# Side-chain replacements in a minibinder against glucose 1-dehydrogenase 1

The target is glucose 1-dehydrogenase 1: MSKRLQGKIAFVTGAGSGIGEATALRFAEEGATVVLCGRRVEPLQGVQEKIIGFGGHAEIAVADVSDEQAYVSALEATAQRHGRLDILVNNAMAYTWGSIDTMSTADWHANFATTVDGTFFGTRTAMRLMKEQGGGSIVNIASICGLFGTAWMAGYSAAKAAVINFSRAAASEGAPNNIRCNVIIPGVVDTPATAGMLGDAKARTNTEKVIPMKRVGLPVELANAILFLASDEASYVTGASLAVDGGRGSDLYTVFD

The starting minibinder is: SDFDSEGNKEFLKEFKKLLDKYMAGDPFDEPLFRELAEMFSEYIQKNHLTFSEEDFDPDMPEDSPLFQFMKYFFMFMDVDFDWSRR

Computed backbone of the complex, before any changes:
Amino acid sequence: MSKRLQGKIAFVTGAGSGIGEATALRFAEEGATVVLCGRRVEPLQGVQEKIIGFGGHAEIAVADVSDEQAYVSALEATAQRHGRLDILVNNAMAYTWGSIDTMSTADWHANFATTVDGTFFGTRTAMRLMKEQGGGSIVNIASICGLFGTAWMAGYSAAKAAVINFSRAAASEGAPNNIRCNVIIPGVVDTPATAGMLGDAKARTNTEKVIPMKRVGLPVELANAILFLASDEASYVTGASLAVDGGRGSDLYTVFD
Amino acid sequence: SDFDSEGNKEFLKEFKKLLDKYMAGDPFDEPLFRELAEMFSEYIQKNHLTFSEEDFDPDMPEDSPLFQFMKYFFMFMDVDFDWSRR
């Protein structure tokens, strides 16, 4: 059977857990060499061991994507080692929480440093590299909060909305050079970060009530959508935003008493 | 991660007591919910705490401060949803 990413060089940020880990595993299963990027080496080693364990190929790049020099250097080193960079997944993010009327300017900016600036740094570098090699695919991970604001998360919501619309501009600029740029919009996903809340039966029930499919998503379900957009099967798909949210973002919410 | 500080652990202990009171009582107790939301928001902002899935180990202990911060954060988002049903 032909593998969907055979021979591709893929760089995945936030690869040590959750959606990023699932994406890296799926990419490696499909024949990609995956560069695992994150701030801490130990989770990345865990993912690398899983990939090596099923005969896949993975390398580690420890970098904070909000550190422009570190992130750009990791991407350039990848392209130098392999002669190409075929796929970039901007999945790393960081945010803070608070009401608009009390949030400091510094905390406001903290919602942008990893999520928006990191996406920009990676996308800019990937587009330069991909232009020289004749194309590539960029997949940026947003959130349903980038489509619909959530109280107490105004900075995060704004940052994710910026990722969505920035990606449309990147798609338009990249298209003449066969560079595609698309967005995945996750809903609520069962990850280590959500495990505490989802392990509480009442909290899980309340969360799932408002999702049309009546369940949260699994990391692999997001990874499968990312894989499609990253692959040559999506060769005519650019500038798209794909919601993977069990219907949450498309439902006209009705309050039931 | 700086989530393991003694200040963060003490905050989580105090916050858990108030959250438990709210969860055991009237789900429409708006003054108590606002007290919880303000307490959490002020602590996060004062200490410049940021949240990232990259900080989580897949087998992170449930009693670790980071695990508890994220648990309570998402429970807050869930409680805010209950208010929207009124």

All structures and binding effects described here are predicted by computation rather than measured in a laboratory.

## Helices 2 and 3 and the loop between them

The first mutant carries Asp80Ala in binder helix 3, where the aspartate only grazes target Ala151 and Trp152. Asp80Ala is expected to improve binding, and this mutant becomes the incumbent, the design on which further replacements are made. The alanine packs against target Trp97, while binder Phe33 gains contact with target Trp152. A methyl group probably suits these aromatic surroundings better than a carboxylate, which is costly to remove from water.

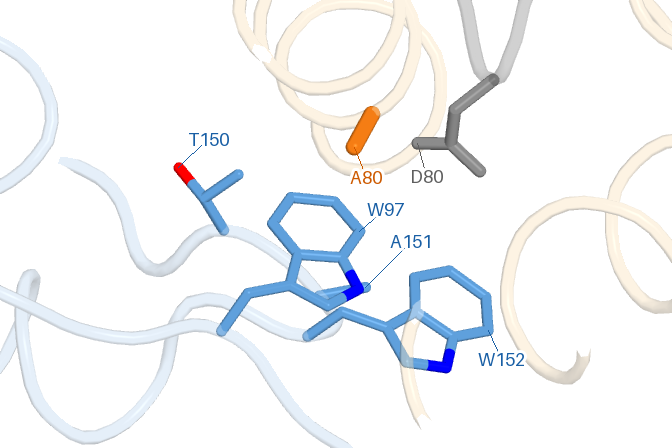
Asp80Ala, with the old side chain in gray, the new one in orange, and target Trp97, Thr150, Ala151 and Trp152 in blue. Dashes in these pictures mark polar contacts in a single prediction; a bond that most other predictions lack is treated as absent in the text.

Phe40Tyr+Phe51Asn alters a helix 2 ring that rests on target Trp97 and a loop residue that lies against target Tyr95 and Thr96, pairing its backbone with that of Tyr95. Next to the incumbent, this mutant is predicted to bind far worse, and it is set aside. No reliable bound arrangement emerges. Added polarity at nonpolar contacts is a plausible cause, though either replacement could be responsible.

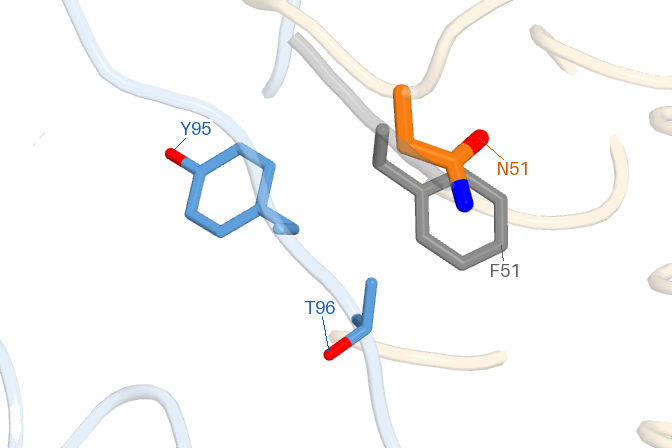
Phe51Asn beside target Tyr95 and Thr96.

Gln45Ser shortens a helix 2 residue that touches and hydrogen-bonds to target Thr102. As modelled, the mutant should bind about as avidly as the incumbent, which stays. The serine bonds to the backbone of the same threonine, so one polar contact apparently substitutes for another.

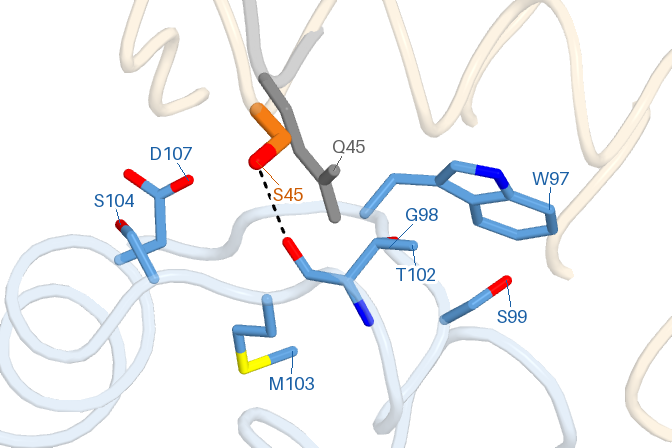
Gln45Ser with nearby target residues, including Gly98, Ser99 and Thr102.

Glu53Phe replaces a loop glutamate that lies against target Ala193. In silico, affinity declines relative to the incumbent, and the glutamate is kept. The ring reaches target Met93 as well as Ala193, but binder Ser52 loses its contacts with target Arg39 and Ala94, and binder Asp57 loses its salt bridge to target Arg40. The bulky ring seems to disturb the loop's polar attachments.

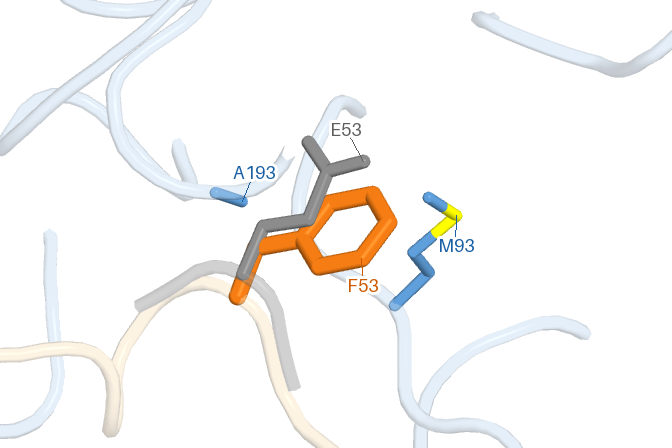
Glu53Phe beside target Met93 and Ala193.

Ile44Val+Asp78Asn involves both helices. Binder Ile44 rests on target Trp97, while binder Asp78 hydrogen-bonds to target Thr207 and forms a salt bridge with target Arg248. The pair is expected to leave binding essentially as it is, and is not carried forward. The valine still meets the tryptophan and the asparagine hydrogen-bonds to the arginine, which suggests that these conservative replacements preserve enough of each contact.

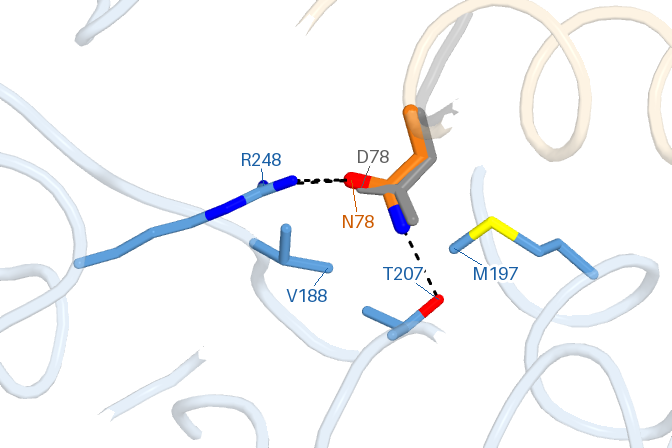
Asp78Asn among target Val188, Met197, Thr207 and Arg248.

## The middle of helix 3

Phe76Tyr+Met77His changes adjacent binder residues that contact target Trp97 and Met153, respectively. Compared with the incumbent, the mutant is computed to bind far worse, and it is dropped. It cannot be placed on the target with confidence, so its contacts are unknown. Both replacements bring polar groups to a hydrophobic surface, a likely penalty that cannot be assigned to either alone.

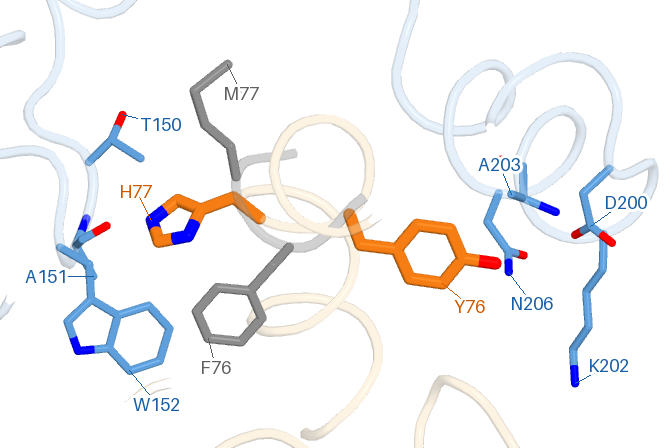
Phe76Tyr+Met77His with target residues including Trp152, Asp200, Lys202 and Asn206.

Phe76Leu exchanges the same ring on target Trp97 for an aliphatic side chain. By prediction, this binder should bind far more avidly than the incumbent, and it takes over that role. The leucine keeps the tryptophan contact, while the backbone of binder Ala37 gains a hydrogen bond to target Trp97 and binder Glu38 gains one to target Trp152. A smaller, still hydrophobic residue may let helix 2 settle more closely against the target.

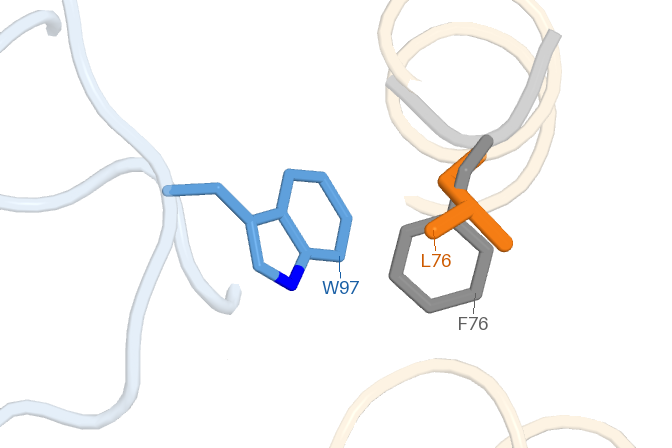
Phe76Leu beside target Trp97.

Met75Phe replaces a binder methionine that packs against target Met197 and Ala203. Computed affinity is on par with that of the incumbent, so the methionine remains. The ring only brushes those two residues, which implies that close packing here contributes little.

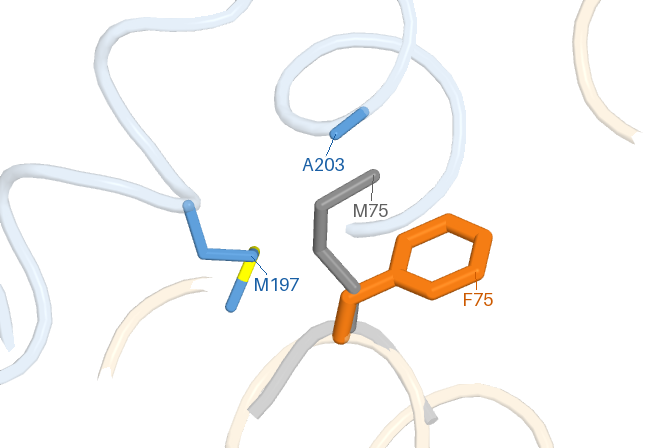
Met75Phe beside target Met197 and Ala203.

Phe74His alters a binder ring that contacts target Tyr95, Ala193, Thr194 and Met197. The replacement is expected to make little difference to binding and is not adopted. The histidine stays against target Thr194 and Met197 and hydrogen-bonds to the backbone of target Ala193, perhaps offsetting the lost contact with the tyrosine.

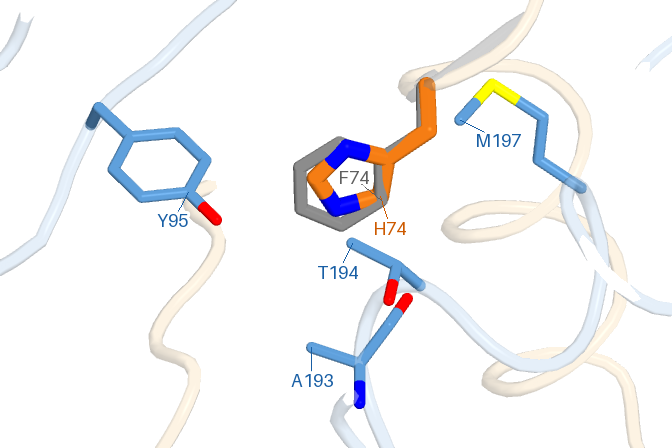
Phe74His among target Tyr95, Ala193, Thr194 and Met197.

Lys71Ala trims a binder lysine that lies over target Gly196. The mutant and the incumbent are predicted to bind about equally well, and the lysine is retained. Alanine still reaches the glycine, and binder Met75 gains contact with target Asp200. Neither the length nor the charge of the lysine appears necessary.

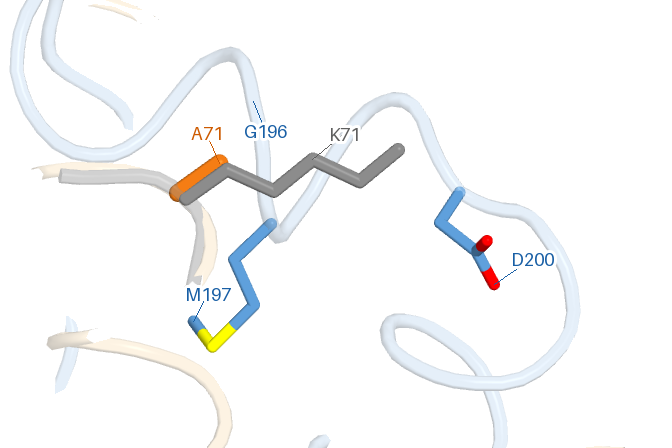
Lys71Ala near target Gly196, Met197 and Asp200.

## Charged positions around the interface

Glu38Lys+Lys71Glu reverses two binder charges, at the glutamate that hydrogen-bonds to target Ser99 and Trp152 and at the lysine over target Gly196. In the model, this mutant should bind less avidly than the incumbent, and it is discarded. Binder Lys38 finds no lasting partner, while binder Glu71 keeps the glycine contact but sits near the negative charge of target Asp200. Lost hydrogen bonds, repulsion or both may account for the decline.

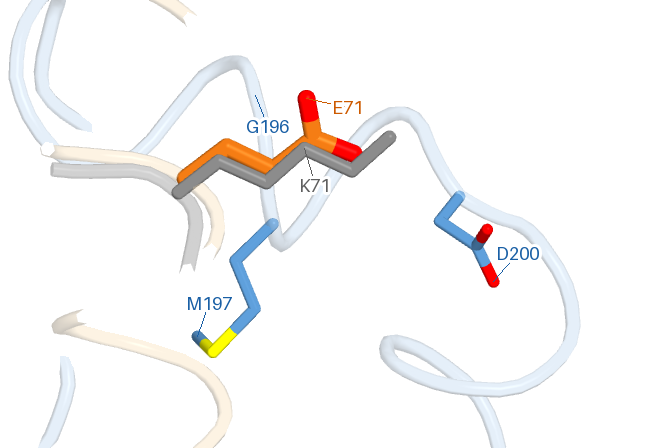
Lys71Glu near target Gly196, Met197 and Asp200.

Gly25Asn+Glu53Asp changes two binder loops, where the glycine has no persistent target contact and the glutamate touches target Ala193. In silico, affinity improves, and the mutant becomes the incumbent. The backbone of binder Asn25 hydrogen-bonds to target Lys202, and binder Asp53 adds a hydrogen bond to target Tyr95 while keeping the alanine contact. Binder Val79 and Asp82 also come to rest on target Phe256. Either new hydrogen bond could contribute, since neither replacement is tested alone.

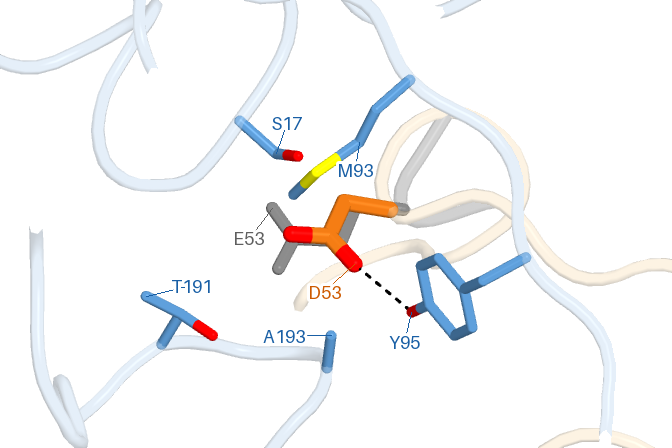
Glu53Asp among target Ser17, Met93, Tyr95, Thr191 and Ala193.

Ala37Phe+Asp82Gln affects helices 2 and 3. Binder Ala37 touches target Trp152 and bonds through its backbone to target Trp97, while binder Asp82 forms a salt bridge with target Arg248 and rests on target Phe256. The pair is expected to weaken binding greatly and is rejected. The new ring still meets target Trp152, but the backbone bond disappears, along with the hydrogen bonds of binder Glu38. The glutamine merely skims target Asn206. Crowding at helix 2 and the lost salt bridge are both plausible causes.

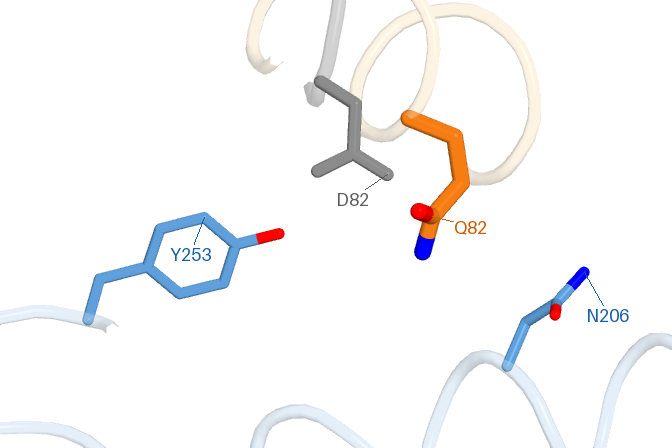
Asp82Gln near target Asn206 and Tyr253, with the old binder superimposed on the new pose.

## Packing along helices 2 and 3

Arg34Ile+Met70Gly replaces a helix 2 arginine in marginal contact with target Trp152 and a helix 3 methionine packed against target Tyr95 and Ala193. Next to the incumbent, this mutant is predicted to bind better, and both replacements are carried forward. The isoleucine only grazes the tryptophan, and the glycine only grazes the alanine, so their own contacts do not explain the gain. Elsewhere, binder Asp26 forms a salt bridge with target Lys202, and binder Asp53 and Phe67 reach target Met93 and Ala195, respectively. The pair may allow the binder to seat itself a little differently.

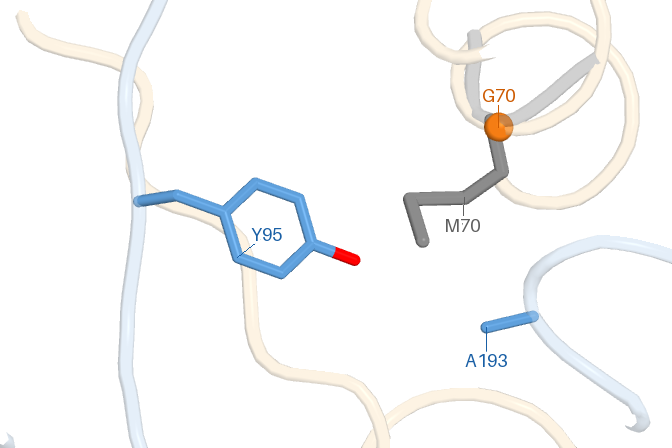
Met70Gly beside target Tyr95 and Ala193.

Asp78Leu replaces the binder aspartate that now touches target Met197, hydrogen-bonds to target Thr207 and pairs with target Arg248. As computed, the mutant should bind about as avidly as the incumbent, which is retained. The leucine packs against target Val188, Met197 and Thr207, and this nonpolar contact may compensate for the lost polar bonds. Together with the earlier asparagine, it suggests that the charge here is dispensable.

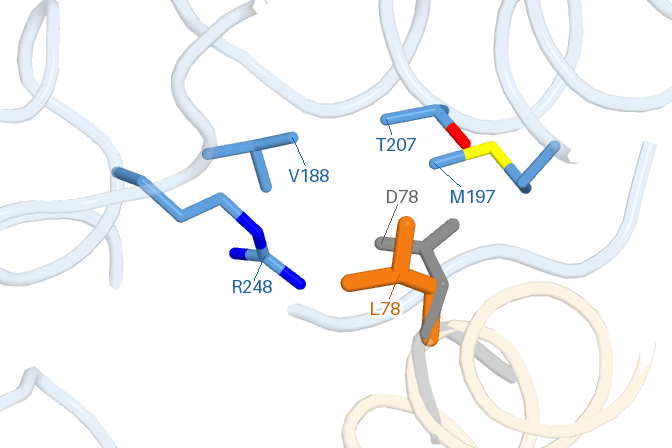
Asp78Leu among target Val188, Met197, Thr207 and Arg248.

Met75Phe recurs on the present incumbent, whose methionine still lies against target Met197 and Ala203. Modelled affinity is again about level, and the replacement is not kept. The ring makes only glancing contact, and a few interactions elsewhere lapse, including the salt bridge from binder Asp26 to target Lys202. That bridge therefore seems inessential.

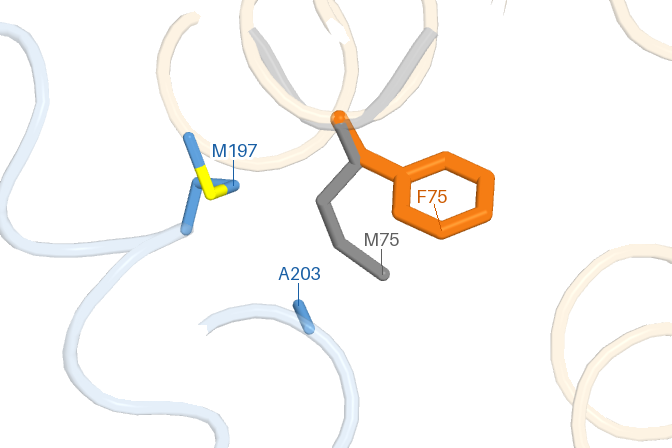
Met75Phe with target Met197 and Ala203.

## The interface as a whole

The best design carries Gly25Asn+Arg34Ile+Glu53Asp+Met70Gly+Phe76Leu+Asp80Ala. It is predicted to bind far better than the starting minibinder, and its interface is modelled with confidence.

Its sequence is: SDFDSEGNKEFLKEFKKLLDKYMANDPFDEPLFIELAEMFSEYIQKNHLTFSDEDFDPDMPEDSPLFQFGKYFFMLMDVAFDWSRR

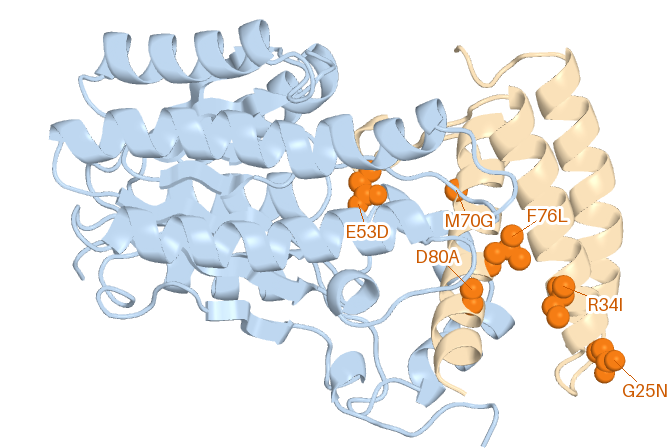
The final complex, with the target in pale blue, the binder in pale orange and the side chains that differ from the start as orange spheres.

The predictions favor a closely fitted nonpolar surface against target Tyr95, Trp97, Trp152 and Met153. On the binder, the clearest evidence supports leucine at position 76 and alanine at 80, each tested alone. Binder Phe40, Phe51 and Met77 are best kept hydrophobic and Ala37 small, although that evidence comes from paired replacements. Binder Phe73 also lies in this patch but is untested, and isoleucine at 34 and glycine at 70 are supported only as a pair.

Around this core, the predictions favor acidic and hydrogen-bonding residues. These include the binder loop from Ser52 to Asp57, which faces target Arg39 and Arg40, binder Glu38 opposite target Ser99 and Trp152, and binder Asp82 opposite target Arg248. Aspartate at binder position 53 is favored together with asparagine at 25. Binder positions 44, 45, 74, 75 and 78 tolerate the alternatives tried, and 71 accepts alanine. The changes to avoid are a bulky ring at 53 and, at least in the combinations examined, added polarity in the hydrophobic core, charge reversal at 38 and 71, and bulk at 37 with loss of the acid at 82.